# A nanobody against a Chloroflexota thioesterase-like protein

The target is a fluoroacetyl-CoA-specific thioesterase-like domain-containing protein from a Chloroflexota bacterium.

Target sequence: MIGLMEITSHRSVERLLPEGHTTVGYEVHVRHLAPTAPGATIEVTTRLTEVKGNKLYFDVECREGDKLLGSGIHKRAIVPADF

Starting nanobody, numbered sequentially along the chain: DVQLVESGGGLVNPGGSLRLSCAASGRTSVRLMEGWFRQAPGKEREFVVAISLFGKTFDAVSLEGRFTISRDNAKNTVYLQINSLRPEDTAVYYCASSNTIVVRLGRIGVRIDYWGQGTLVTVSS

Here is the predicted structure of the unmutated complex.
Amino acid sequence: MIGLMEITSHRSVERLLPEGHTTVGYEVHVRHLAPTAPGATIEVTTRLTEVKGNKLYFDVECREGDKLLGSGIHKRAIVPADF
Amino acid sequence: DVQLVESGGGLVNPGGSLRLSCAASGRTSVRLMEGWFRQAPGKEREFVVAISLFGKTFDAVSLEGRFTISRDNAKNTVYLQINSLRPEDTAVYYCASSNTIVVRLGRIGVRIDYWGQGTLVTVSS
Repeated sequence: MIGLMEITSHRSVERLLPEGHTTVGYEVHVRHLAPTAPGATIEVTTRLTEVKGNKLYFDVECREGDKLLGSGIHKRAIVPADF
Repeated sequence: DVQLVESGGGLVNPGGSLRLSCAASGRTSVRLMEGWFRQAPGKEREFVVAISLFGKTFDAVSLEGRFTISRDNAKNTVYLQINSLRPEDTAVYYCASSNTIVVRLGRIGVRIDYWGQGTLVTVSS
């Protein structure tokens, strides 16, 4: 669950960045609220809440339909892609 | 809450140009994506163009590059430049803003958090 949230946050923002830039995750605070069944359809939602310089702050959640499976915050930093 | 107010719509001749504005107000501090949609009479609302917080632009391929988005951060205003206007461009144009990305079944989508009320563009025949 946390790995999917991080990969999803990285992929979703990467497409929006200027060429030659990416993000690296540096903080994750997520609560696991319910288990995930095999084959379940999962929806991951990220919401940008704040930008401070090169740092991006997100609320994240993971759902199966109406069921909240996990939620928390995630922090990423914009860096050059060839760092 | 964010309020989005479009302006600049009106009647134009085919082949002309028009510039729409979308001023944002309210207490929101950041907007991840800002963009324009349109809805012609009897049709579904369709994507036109967007700009990310980071300056990257996205446009609908079917519109052949006639629609250009730009942003003035000092004025919290996003612009839509429409060139080579055609009768089929007649529509209500909506400004939209989003901070939210949703991924389902490996597909990445943007959820629109705020819509403007729309401004009518009419291209005479």

All structures and outcomes here are computational predictions, untested by experiment.

## CDR2 and its surroundings

The first mutant is L53R, at a binder leucine that only grazes target L48 and V51. It is predicted to bind about as tightly as its parent, the starting design, which stays. The arginine is just as peripheral, which probably explains why its charge is tolerated.

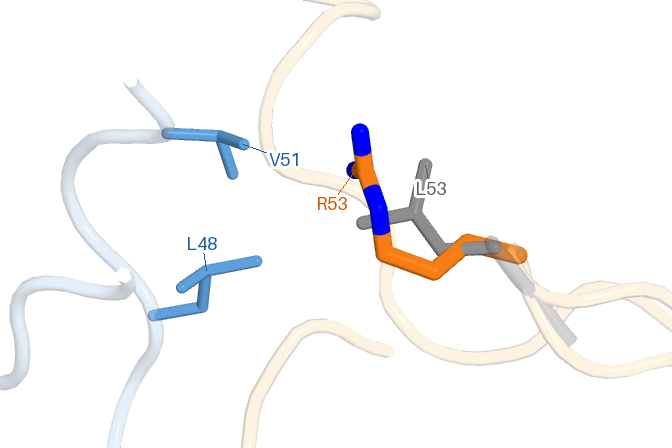
L53R beside target L48 and V51, with the old side chain gray, the new one orange and target residues blue. In every panel, a dashed line is a polar contact in that particular model; a bond that most other predictions lack is treated as absent in the text.

M33A/F54N/K56R changes three binder residues that lie against target L16. F54 also reaches target L17, P18, L56 and I78, and K56 hydrogen-bonds to the target's R15 backbone. The modelled complex is weaker than the parent's. No reliable pose emerges, though stripping hydrophobic cover from L16 is a plausible cause.

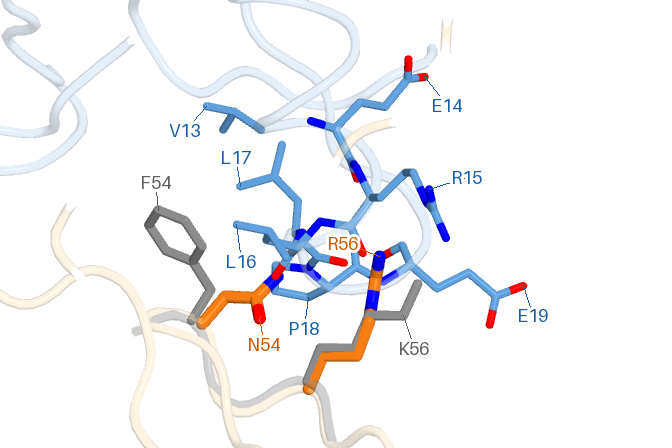
F54N and K56R, laid onto the parent's pose, near target R15, L16, L17 and P18.

F54V/I108L shrinks the same phenylalanine and reshapes a CDR3 isoleucine resting on target R11 and S12. It yields a weaker predicted grip. The pose is uncertain, but valine may be too short to span the hydrophobic patch under F54.

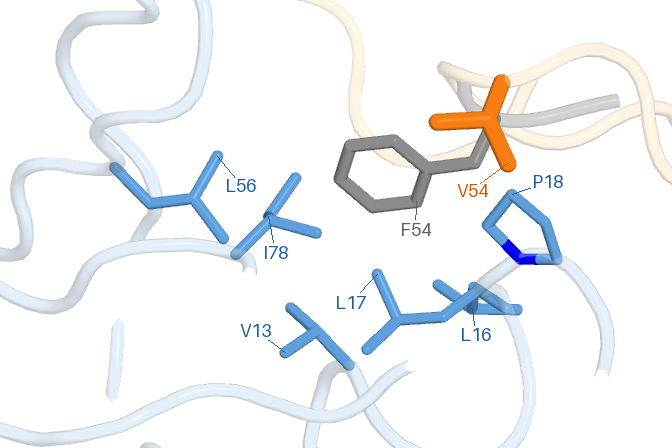
F54V with target L16, L17, P18, L56 and I78.

Next is K56Y/N99V, replacing the lysine bonded to target R15 and an asparagine that hydrogen-bonds to target L48 through both main chain and side chain. Predicted binding is far looser. There is no dependable pose, but neither replacement can copy the original polar side chain's geometry, so lost backbone bonds are a reasonable suspicion.

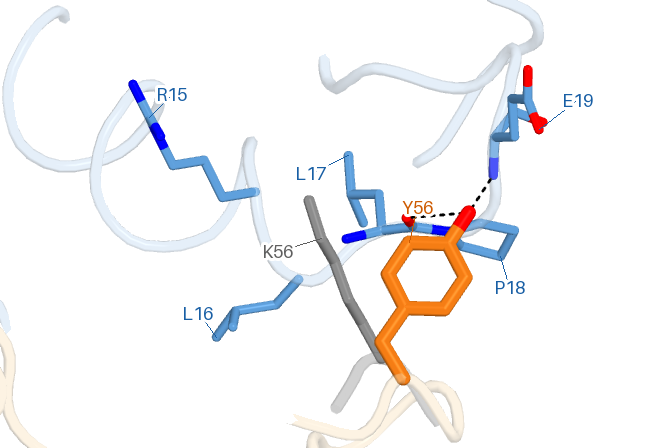
K56Y near target R15, L16 and L17.

## CDR3 between strand and helix

In T100P/I108T, the binder threonine brushes the target strand at T45 to R47, while I108 lies on the target helix. The complex is computed to be less tight than the parent's, with no settled pose. Proline could distort the stretch of CDR3 that pairs with the strand, although I108T may contribute.

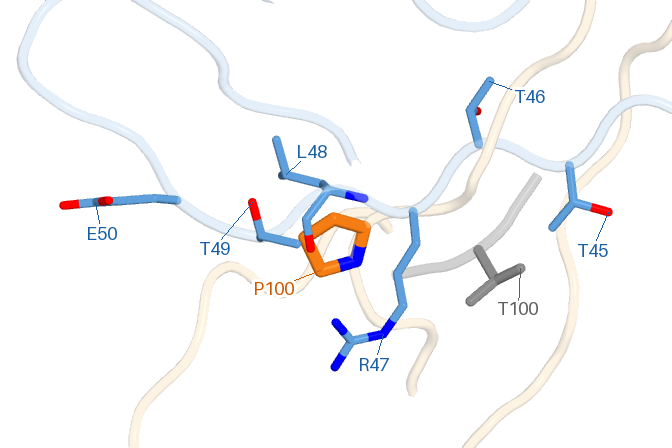
T100P, laid onto the parent's pose, along target T45 to E50.

F54N/I108T makes two hydrophobic contacts polar, one around target L16 and one at target R11 and S12. It gives a far weaker predicted grip. The model cannot place this binder convincingly, perhaps because both nonpolar supports go at once.

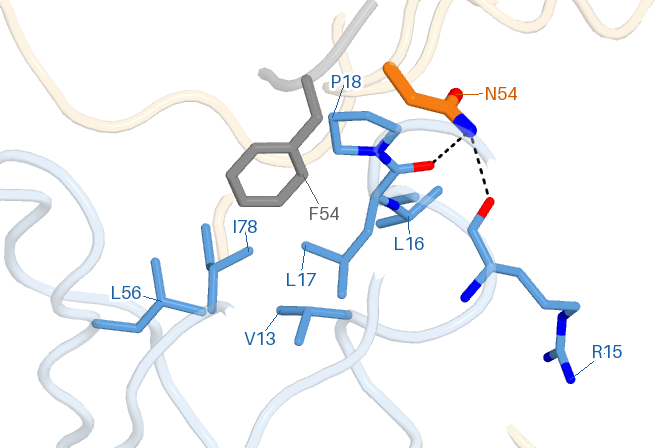
F54N among target L16, L17, P18, L56 and I78.

T100E/L105G/I108P alters the light strand contact at 100, the helix contact at 108, and a leucine resting on target T41. Predicted binding is about level with the parent, which is retained. E100 forms a salt bridge with target R47 and G105 a main-chain hydrogen bond with target I42, while P108 loses steady contact. Gains on the strand may offset the loss on the helix.

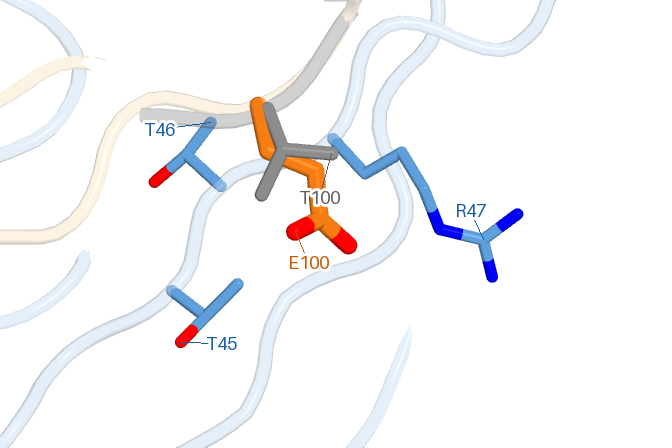
T100E beside target T45, T46 and R47.

I101F enlarges a residue that touches target S12 and pairs its backbone with target T46. The modelled complex is tighter, and this mutant becomes the parent. F101 keeps both contacts and extends to target V13 and L16, so the ring probably fills the space against the helix more fully.

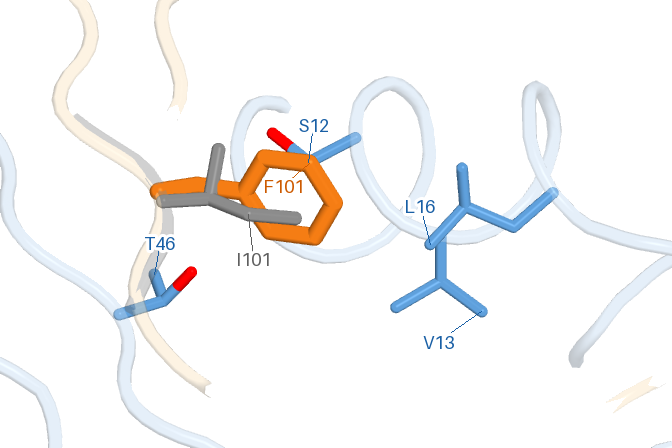
I101F with target S12, V13, L16 and T46.

## Around target L16

S52D/I108P replaces a serine hydrogen-bonded to the target's L16 backbone and the isoleucine that now covers target R11, S12 and R15. The predicted grip loosens. D52 still touches L16 but loses the bond, and P108 retains only R11. Aspartate cannot donate a hydrogen bond as serine can, though the reduced helix coverage may matter too.

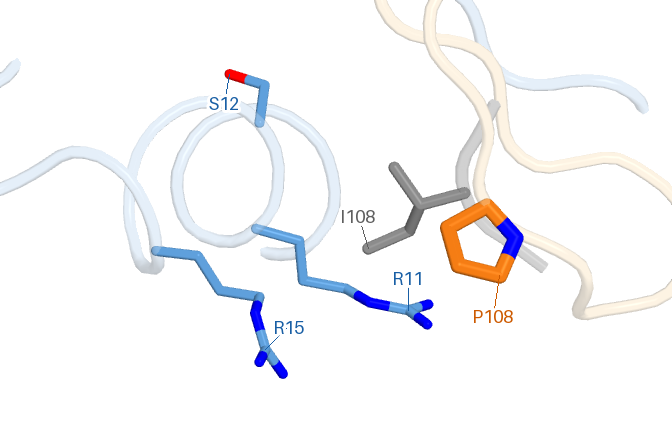
I108P against target R11, S12 and R15.

S52Y/V102I/R104H changes that serine again, plus a valine on target E43 and an arginine that touches target T41 and forms a salt bridge with E43. This binder is predicted to be looser than the parent. I102 keeps its contact, but Y52 lacks the hydrogen bond and H104 lacks the bridge. Binder L32 and M33 also leave target L16, possibly crowded out by the tyrosine.

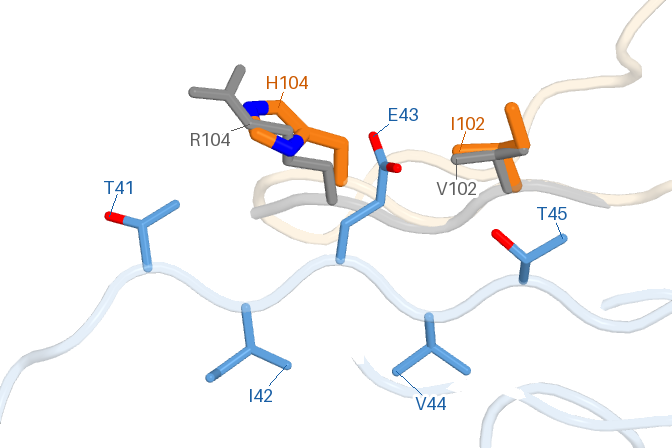
R104H and V102I along target T41 to T45.

M33Y alone swaps a methionine lying on target L16 for a rigid ring. The computed complex is weaker. Y33 still meets L16, but binder F54 loses target L56, F101 loses target V13, and I108 loses target S12. The ring seems to fit poorly with this parent's other side chains.

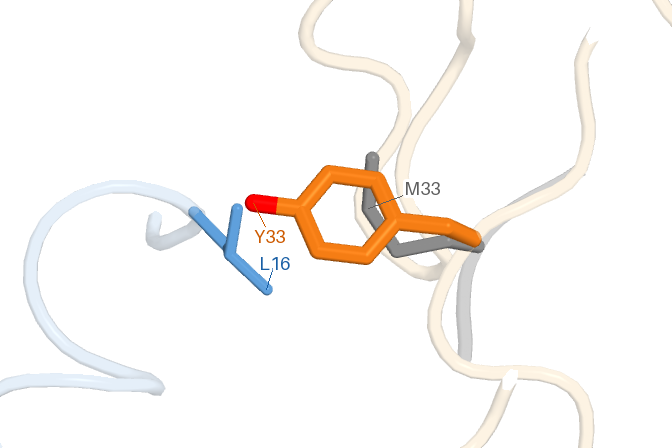
M33Y beside target L16.

S52T/F58R/V102S changes two binder residues on target L16 and the valine on target E43. It yields a weaker predicted grip and no trustworthy pose. Putting a charge where F58 covered a leucine looks unfavorable, but the three mutations cannot be separated.

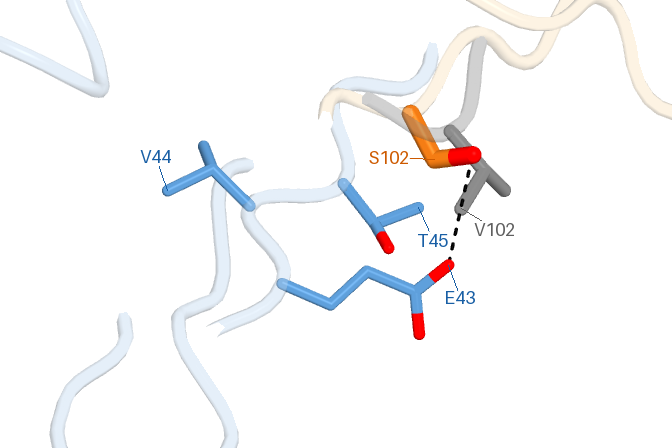
V102S near target E43, V44 and T45.

## The helix face and the strand around L48

F54L/F101I removes two binder rings, one spread over the target patch from L16 to I78 and the other on target S12, V13 and L16. Predicted binding is roughly unchanged, and the parent stays. L54 gives up target L16 and L56 but adds H21, while I101 now reaches everything F101 did. Aliphatic side chains can apparently serve here when the surroundings adjust.

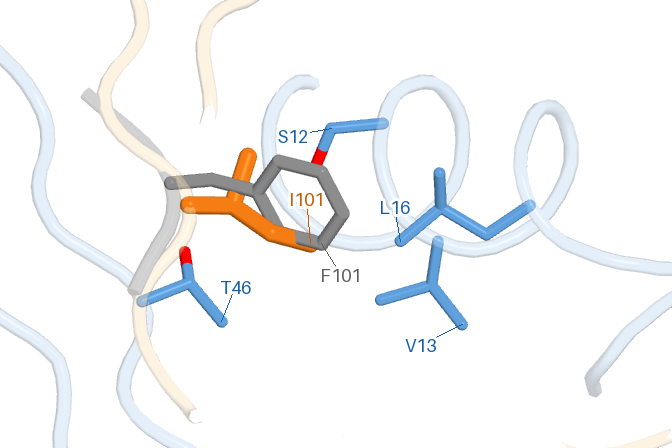
F101I with target S12, V13, L16 and T46.

S29E/F101Y/I108F combines a CDR1 serine that has no steady contact with the two CDR3 residues covering the target helix from R11 to L16. The modelled complex is tighter, and it takes over as parent. E29 remains unengaged, Y101 lies on target R11 and S12 with its T46 bond intact, and F108 shifts to target I7, T8 and R11. Binder V103 also gains target L4. Broader helix coverage is the likely benefit, though no mutation is isolated.

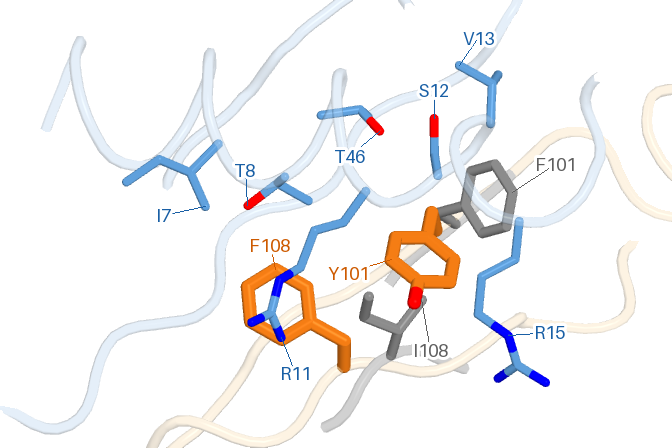
F101Y and I108F with target I7, T8, R11, S12 and T46.

N99L/L105T replaces the asparagine bonded to target L48 and the leucine on target T41. The predicted grip is far weaker, and the pose is unresolved. As with N99V, a nonpolar side chain at 99 cannot hydrogen-bond to the strand, which makes it the main suspect, although both mutants carry a second change.

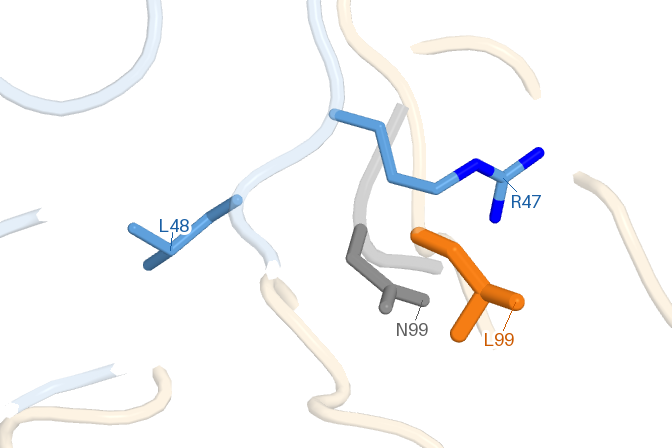
N99L beside target R47 and L48.

M33Y/L53V puts tyrosine in place of the methionine on target L16 and shortens the leucine skimming target L48 and V51. This binder is predicted to be tighter and becomes the parent. Y33 stays on L16 and V53 settles against L48, even as binder S52 loses its hydrogen bond. Since M33Y alone was unfavorable earlier, either V53 or the intervening mutations probably accommodate the ring.

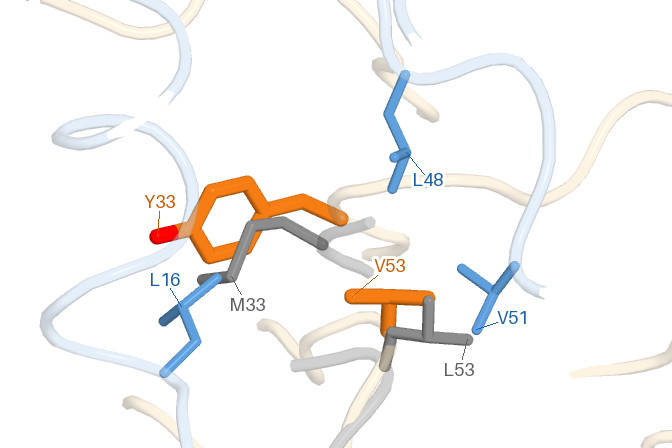
L53V and M33Y with target L16, L48 and V51.

T100E/Y101I changes the threonine skirting target T45 to R47 and the tyrosine that now covers target T8, R11 and S12. The computed complex is far weaker, with no credible pose. Both residues were tolerated in earlier backgrounds, so this parent may depend more on a ring at 101, but no contacts are available to confirm that.

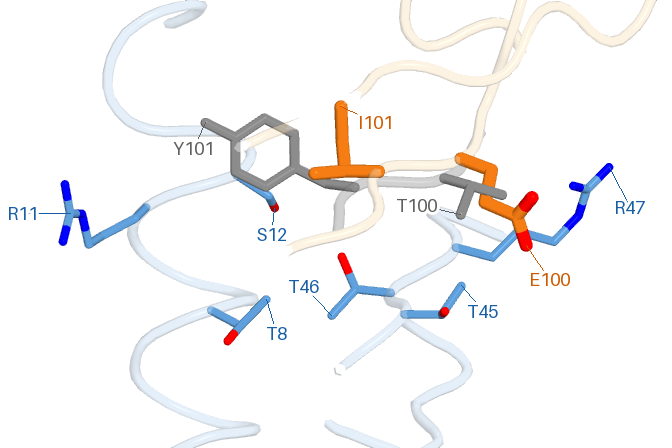
Y101I and T100E near target T8, R11, S12 and T45 to R47.

## What the target wants

The best design is the M33Y/L53V mutant, which differs from the start by S29E/M33Y/L53V/I101Y/I108F. It is predicted to bind far better than the starting nanobody, with moderate confidence in the modelled interface.

Final sequence: DVQLVESGGGLVNPGGSLRLSCAASGRTEVRLYEGWFRQAPGKEREFVVAISVFGKTFDAVSLEGRFTISRDNAKNTVYLQINSLRPEDTAVYYCASSNTYVVRLGRFGVRIDYWGQGTLVTVSS

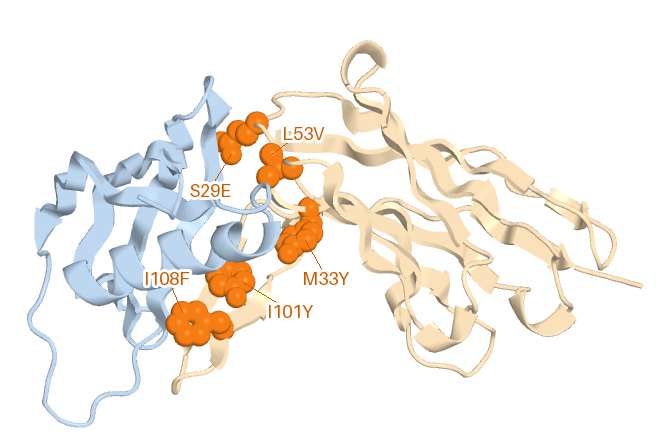
The final complex, with the target pale blue, the binder pale orange and the side chains that differ from the start as orange spheres.

The predictions favor a CDR3 that pairs with the target strand, through backbone bonds from binder 99, 101 and 103 to target L48, T46 and V44. Asparagine suits 99, where its side chain adds a bond. Aromatic residues at binder 101 and 108 are favored for covering the target helix from I7 to S12, and binder R104 and R111 offer positive charge near target E43.

Target L16 calls for largely nonpolar cover from binder L32, Y33, F54 and F58, with K56 bonding to the neighboring R15 backbone. Position 54 prefers a large hydrophobe, phenylalanine or possibly leucine. Binder V30 and V53 rest on target L48, and tyrosine at 33 is favored only in the right company.

The substitutions to avoid, judging from combined mutants, are nonpolar residues at 99, small or polar ones at 54, proline at 100, and replacements for serine at 52. Whatever is tolerated in one parent needs checking again once the side chains around it change.